The target is an Asp23/Gls24 family envelope stress response protein from Bacillaceae.

Target sequence: MKVIVKILEDGHLYMSEQIVLDLCEHVLEEMKPKLQLLPLLKDQVKTWIRKDFKNGIEISIHDNQLHILAKVSILNGECLPTLIQTFQSLVISELEEMTGFKVGSIDVKVEAVHFQS

Starting minibinder sequence: NSLLKPSQIKNFLDMAIFVMQRIAEGYSRREIMRILAKNGFIPEESVDGYEEFLEEEGIEEEDEEEIIRILIHYLTKAYLRNRRR

Folding the sequences together gives this model.
């Protein structure tokens, strides 16, 4: 737990989570349309604005390591193992460099399939 | 509780601490972002882009906690764009 901060009640934990959430969403944006975060949203919902919005990323810290669970949808026809490995590698590499925390696990649950629009 | 200097920022987390410390000292967001850009942490075009970002996202800043969260989100995206160059 080496995250700062003195902000309001939940500010400390919230800012730590926001950084991880933003990074994961950044990586997923680079991988669109092949991999997308659940839930799939009909319109442009700005989930990052609402801290109480339920998205498919769960984050915990244990033994000073980050543990991430991501629930995703994959584009029909794509190679699942390759996409998952790419996501995991990018998140690990960027997050460790950005924060100095080690990543203990990134679990990816593929719970849906989507199609090109 | 020591104040970070720009030269002591080694990663994004340090940058976030620096930002929070400068806000507490009364620096404007533009001043902070200008320092970050001069030190290579965010693109220079991000310094003037924050107001446009707020309008494009339809964001109305309401309280201090919300303002800080929105700023950190903006800076995270700017930092990541800068590193991918």

Every structure and binding outcome described here is a computational prediction, not a measurement.

## Design 1: I17V+R69E

Problem: Would the binder bind better or worse after I17V+R69E?

Solution: Worse, by prediction, so the starting sequence remains the baseline. There, I17 rests against target I4, while R69, on the binder's fourth helix, hydrogen bonds to the backbone of target W48 and I49. Glutamate cannot donate such bonds, which may explain the loss, although the variant has no reliable pose and neither mutation is tested alone.

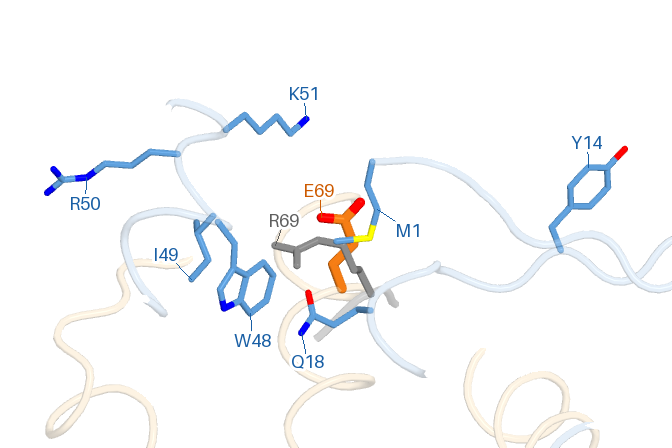
R69E near target Q18, W48 and I49, with the old side chain in gray, the new one in orange and target residues in blue. These views use one predicted model apiece and draw its polar contacts as dashes; a bond that most other predictions lack is treated as absent in the text.

## Design 2: R69E+Y79W

Problem: Does R69E+Y79W weaken the interaction with the target?

Solution: Yes, the predicted interaction is far weaker, with no dependable binding position. R69 again loses its hydrogen bond donors, and Y79, which lies against target M98, becomes bulkier. R69E is the suspect shared with design 1, but the tryptophan may add to the damage.

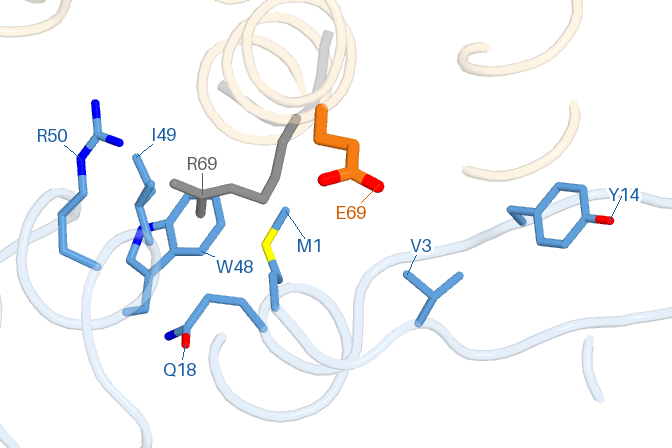
R69E beside target Y14, Q18, W48 and I49.

## Design 3: K77R+R84Y

Problem: Does the K77R+R84Y variant gain or lose affinity compared with the baseline?

Solution: It loses a great deal of predicted affinity. K77 only grazes target D22 and H26, while R84, near the binder's end, forms a salt bridge with target E30. Tyrosine removes that charge pairing, but without a trustworthy pose it is unclear whether this accounts for so large a drop.

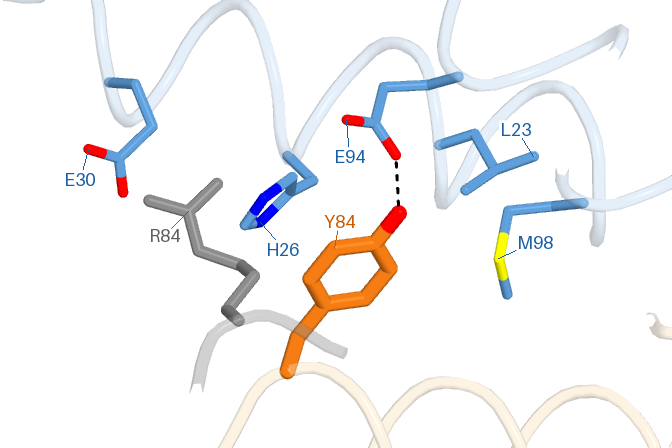
R84Y with target H26, E30 and E94.

## Design 4: H73R+K77F

Problem: Would binding be better or worse after H73R+K77F?

Solution: Much worse, the prediction suggests. H73, midway along helix 4, hydrogen bonds to target D22 and sits against W48. The longer arginine may not fit there, and K77F puts a hydrophobic ring near the target's acidic D22. Both explanations are tentative, since the variant's placement is uncertain.

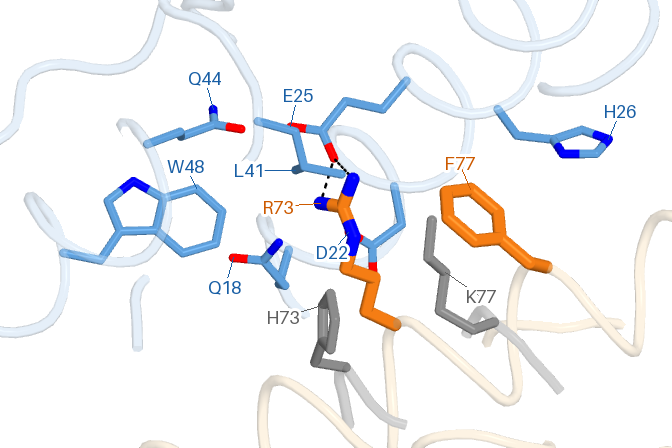
H73R+K77F near target D22, H26 and W48.

## Design 5: I72K+R84K

Problem: Does I72K+R84K weaken the interaction?

Solution: Yes, it greatly weakens the modelled interaction, and no clear pose emerges. I72 makes a hydrophobic contact with target M15, where a charged lysine is probably unwelcome. R84K looks milder because it keeps the charge that pairs with target E30, but the two effects cannot be separated.

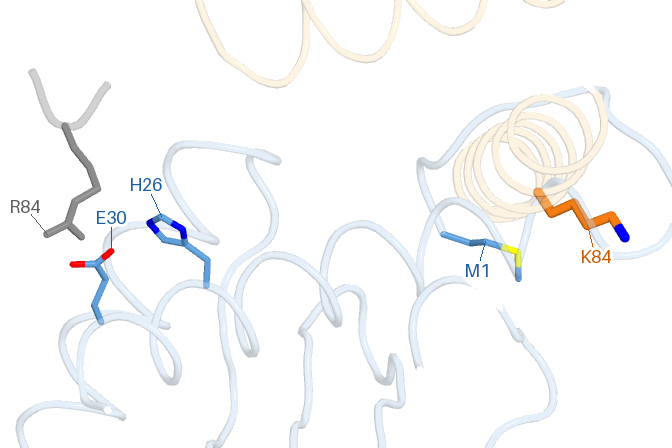
R84K, overlaid on the baseline pose, near target H26 and E30.

## Design 6: L13M+L80W

Problem: Does the L13M+L80W variant gain or lose affinity?

Solution: It loses heavily in computed affinity. Binder L13, on helix 1, shares a backbone hydrogen bond with target M98, which methionine could in principle keep. L80 nestles against target H26 and M98, where tryptophan may be too large, though the variant's structure is too uncertain to confirm a clash.

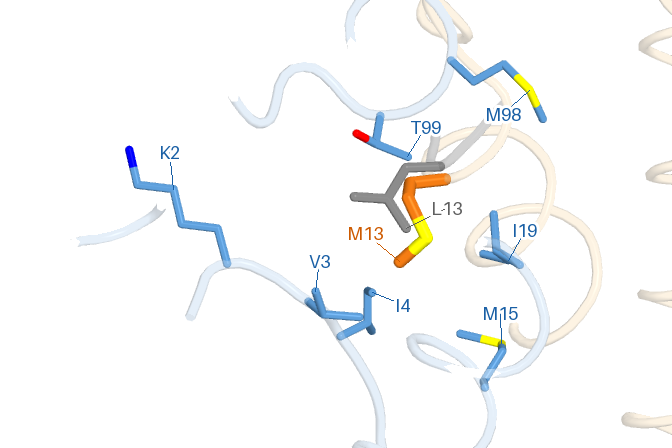
L13M, overlaid on the baseline pose, near target M15, M98 and T99.

## Design 7: F12Y+L13Y

Problem: Would the binder bind better or worse with F12Y+L13Y?

Solution: Far worse, according to the prediction, which cannot settle on a pose. Both residues hydrogen bond through their backbones to target M98, and the F12 ring touches target I19 and M98. A hydroxyl in that hydrophobic patch, or a big ring at position 13, could disturb the backbone pairing.

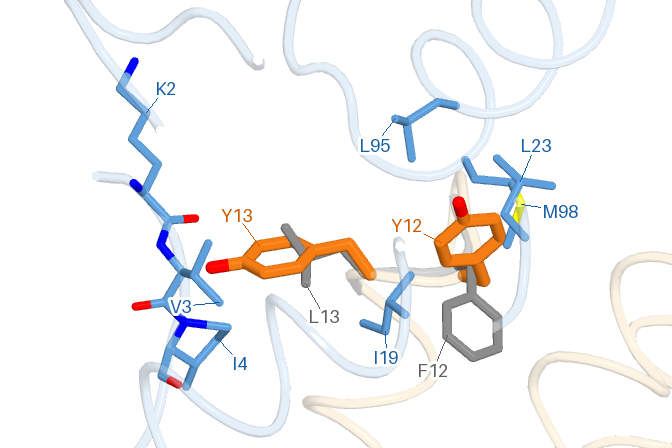
F12Y+L13Y, overlaid on the baseline pose, near target I19, L23 and M98.

## Design 8: E57S+I68M

Problem: Does E57S+I68M weaken the interaction?

Solution: No, the predicted interaction tightens, and this becomes the baseline. E57, on helix 3, lies against target K46, whereas the smaller serine just brushes target W48 and I49. Position 68 has no consistent target contact before or after.

The binder also shifts. R69 gains a hydrogen bond to target Q18 but stops packing against I49, E66 meets target K51, and E65 loses its salt bridge to that lysine. The benefit may come from this repositioning, and neither mutation can take the credit alone.

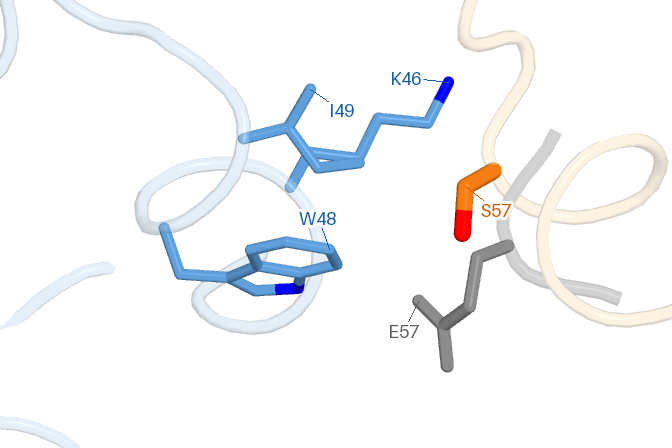
E57S beside target K46, W48 and I49.

## Design 9: R69L+I72L

Problem: Does the R69L+I72L variant gain or lose affinity against the new baseline?

Solution: Its predicted affinity falls sharply. L69 touches target Y14 and W48 but cannot replace arginine's hydrogen bonds to target Q18 and the W48 and I49 backbone. L72 reaches target M15, where I72 only skims I19 and D22.

The binder moves, losing its L13 backbone bond to target M98, along with the contacts of F53 with target W48 and I59 with target I49. The new hydrophobic contacts seem a poor trade.

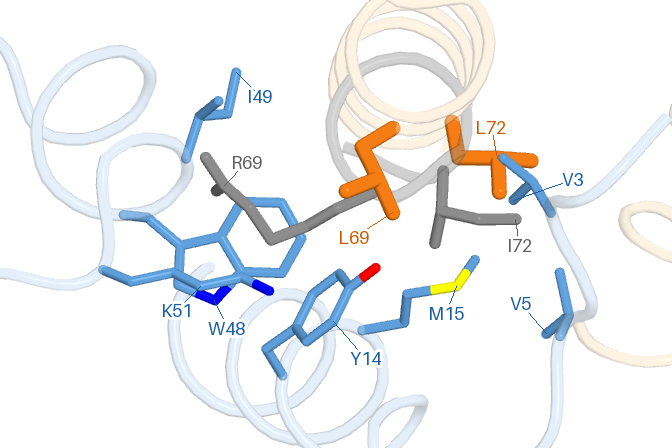
R69L+I72L near target Y14, M15, W48 and I49.

## Design 10: S57E+I59E

Problem: Would binding be better or worse after S57E+I59E?

Solution: Much worse in the prediction, with no reliable pose. S57E undoes part of design 8, and I59E puts a charge on a loop residue that packs against target W48 and I49. Two carboxylates probably suit this hydrophobic patch poorly.

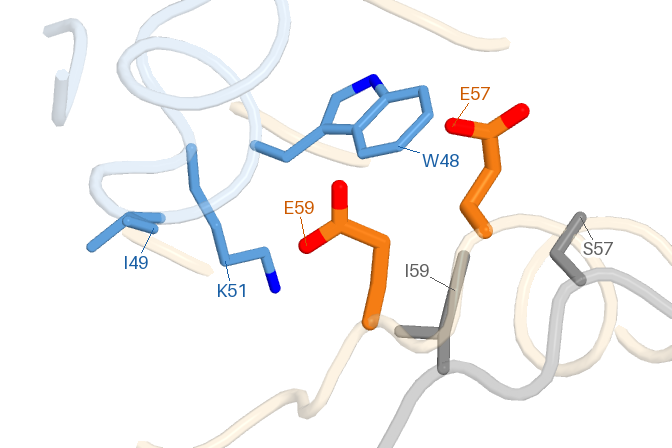
S57E+I59E near target W48, I49 and K51.

## Design 11: R83Y+R84Y

Problem: Does R83Y+R84Y weaken the interaction?

Solution: Yes, it is expected to weaken it severely. R83 forms salt bridges with target E94 and E97, and R84 with target E30. The tyrosines cannot be placed with confidence, but removing both positive charges from this acidic surface is a plausible cause.

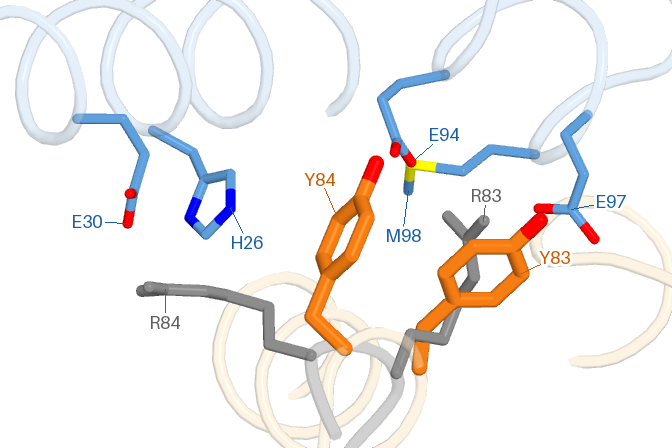
R83Y+R84Y, overlaid on the baseline pose, near target E30, E94 and E97.

## Design 12: L13N

Problem: Does the L13N variant gain or lose affinity?

Solution: It gains predicted affinity and becomes the baseline. The binder's leucine touches target L13 and T99. Asparagine instead lies against target M15 and T99, keeps the backbone bond to M98 and adds a hydrogen bond to the backbone of target Y14. Its small amide likely suits this accessible stretch of backbone.

Elsewhere, N11 and E65 gain hydrogen bonds to the backbones of target T99 and M1, respectively. R84 loses its salt bridge to target E30, so that pairing appears dispensable here.

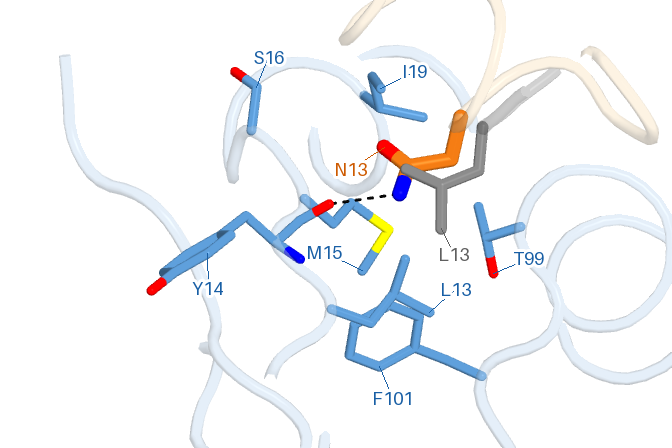
L13N among target Y14, M15 and T99.

## Design 13: N13A+K77D

Problem: Would the binder bind better or worse after N13A+K77D?

Solution: Far worse, as modelled, and the pose is unresolved. Alanine cannot make the side chain hydrogen bond to target Y14. K77 has no lasting target contact, but an aspartate there might be repelled by nearby target D22, so either mutation could be responsible.

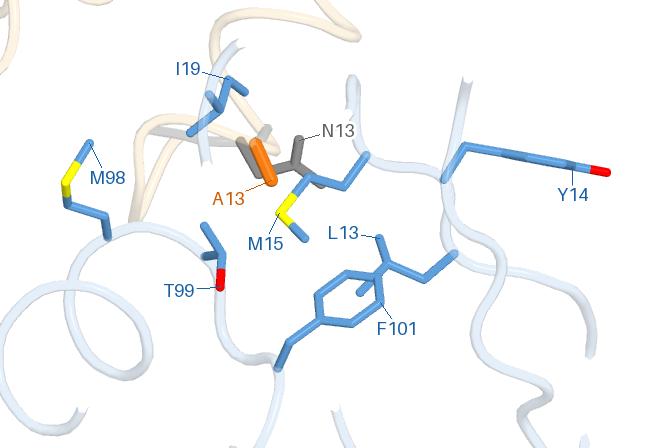
N13A, overlaid on the baseline pose, near target Y14, M15 and T99.

## Design 14: A24K+S57E

Problem: Does A24K+S57E weaken the interaction?

Solution: Yes, the computed interaction is much weaker, without a dependable pose. The contacts explain little: A24, on helix 1, makes no stable contact, and S57 only brushes target K46, W48 and I49. Restoring E57 again accompanies a loss, though a lysine at position 24 could also upset the binder's fold.

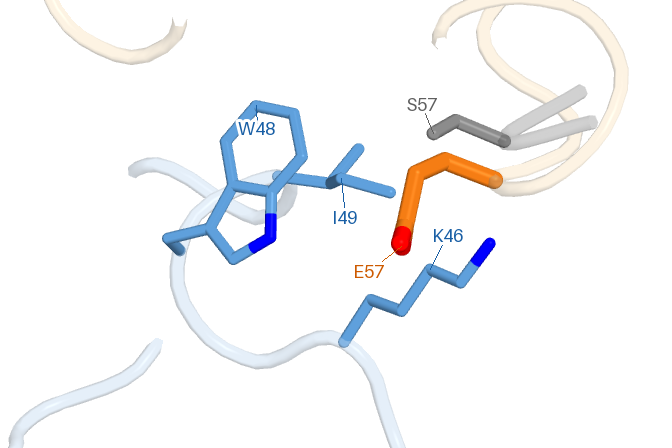
S57E, overlaid on the baseline pose, near target K46, W48 and I49.

## Design 15: M33L+K38E

Problem: Does the M33L+K38E variant gain or lose affinity?

Solution: It gains affinity in the prediction, and both mutations join the baseline. These helix 2 positions have no regular contact with the target before or after, so the effect is presumably indirect. E65 now packs against target M1, and I72 exchanges target I19 for S16 and Q18. The hydrogen bonds from N11 to target T99 and R69 to target Q18 disappear. These exchanges do not clearly explain the gain.

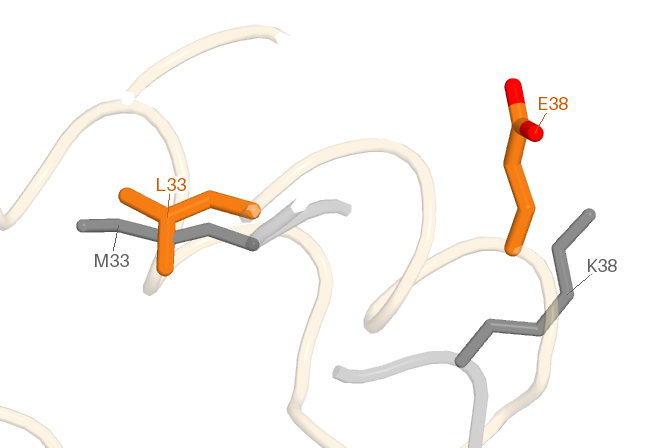
M33L+K38E, with no target residue close enough to show.

## Design 16: N11D

Problem: Would binding be better or worse after N11D?

Solution: Much worse, by prediction. N11, in the loop before helix 1, sits against target M98 and T99. Aspartate is nearly the same size but negatively charged, and lacks the amide's hydrogen bond donor. With no convincing pose to inspect, repulsion from target E97 or nearby backbone oxygens is a reasonable guess.

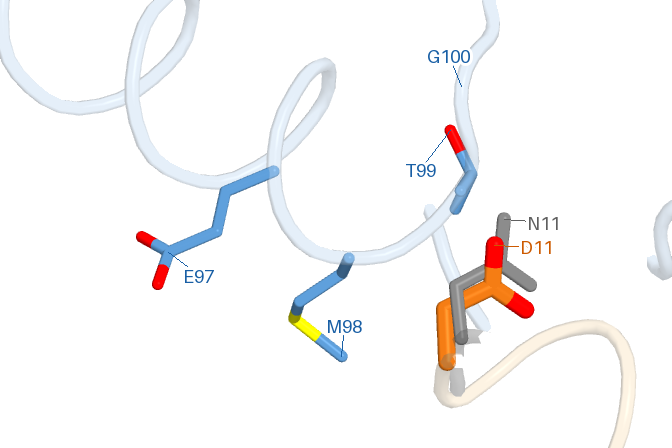
N11D beside target E97, M98, T99 and G100.

## What this target wants

The best binder is design 15, which carries L13N+M33L+K38E+E57S+I68M. It is predicted to bind far better than the start, with a confidently modelled interface.

Final sequence: NSLLKPSQIKNFNDMAIFVMQRIAEGYSRREILRILAENGFIPEESVDGYEEFLEESGIEEEDEEEIMRILIHYLTKAYLRNRRR

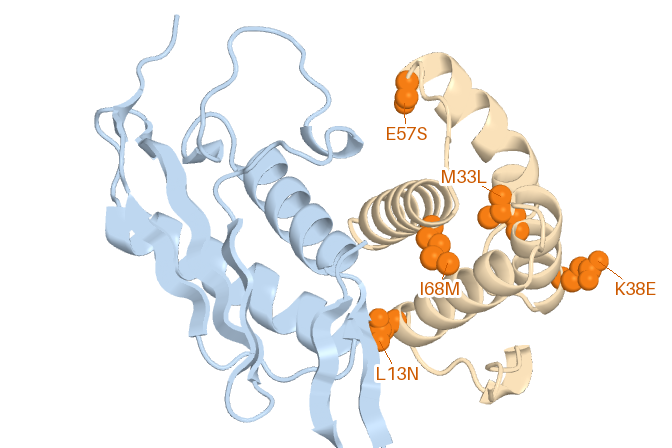
The final complex, with the target in pale blue, the binder in pale orange and side chains that differ from the start as orange spheres.

Around target M98 and T99, the predictions favor a neutral amide at binder position 11, a hydrophobic ring at 12 and an asparagine at 13 that can reach the target's backbone. Binder Y79 and L80 add packing against M98, while a positive R83 pairs with target E94 and E97.

Around target W48 and I49, they favor hydrophobic side chains at binder F53, I59 and I70, with R69 donating hydrogen bonds to the backbone. Binder H73 links target W48 and D22, and M68 and I72 lie against target M1. A small serine at 57 is favored together with M68, as is the L33 and E38 pair away from the interface.

The clearest thing to avoid is aspartate at 11. The predictions also disfavor replacing R69, H73 or R83, adding charge at 59 or 72, restoring glutamate at 57, and enlarging 12, 79 or 80, though all of that evidence comes from paired mutations.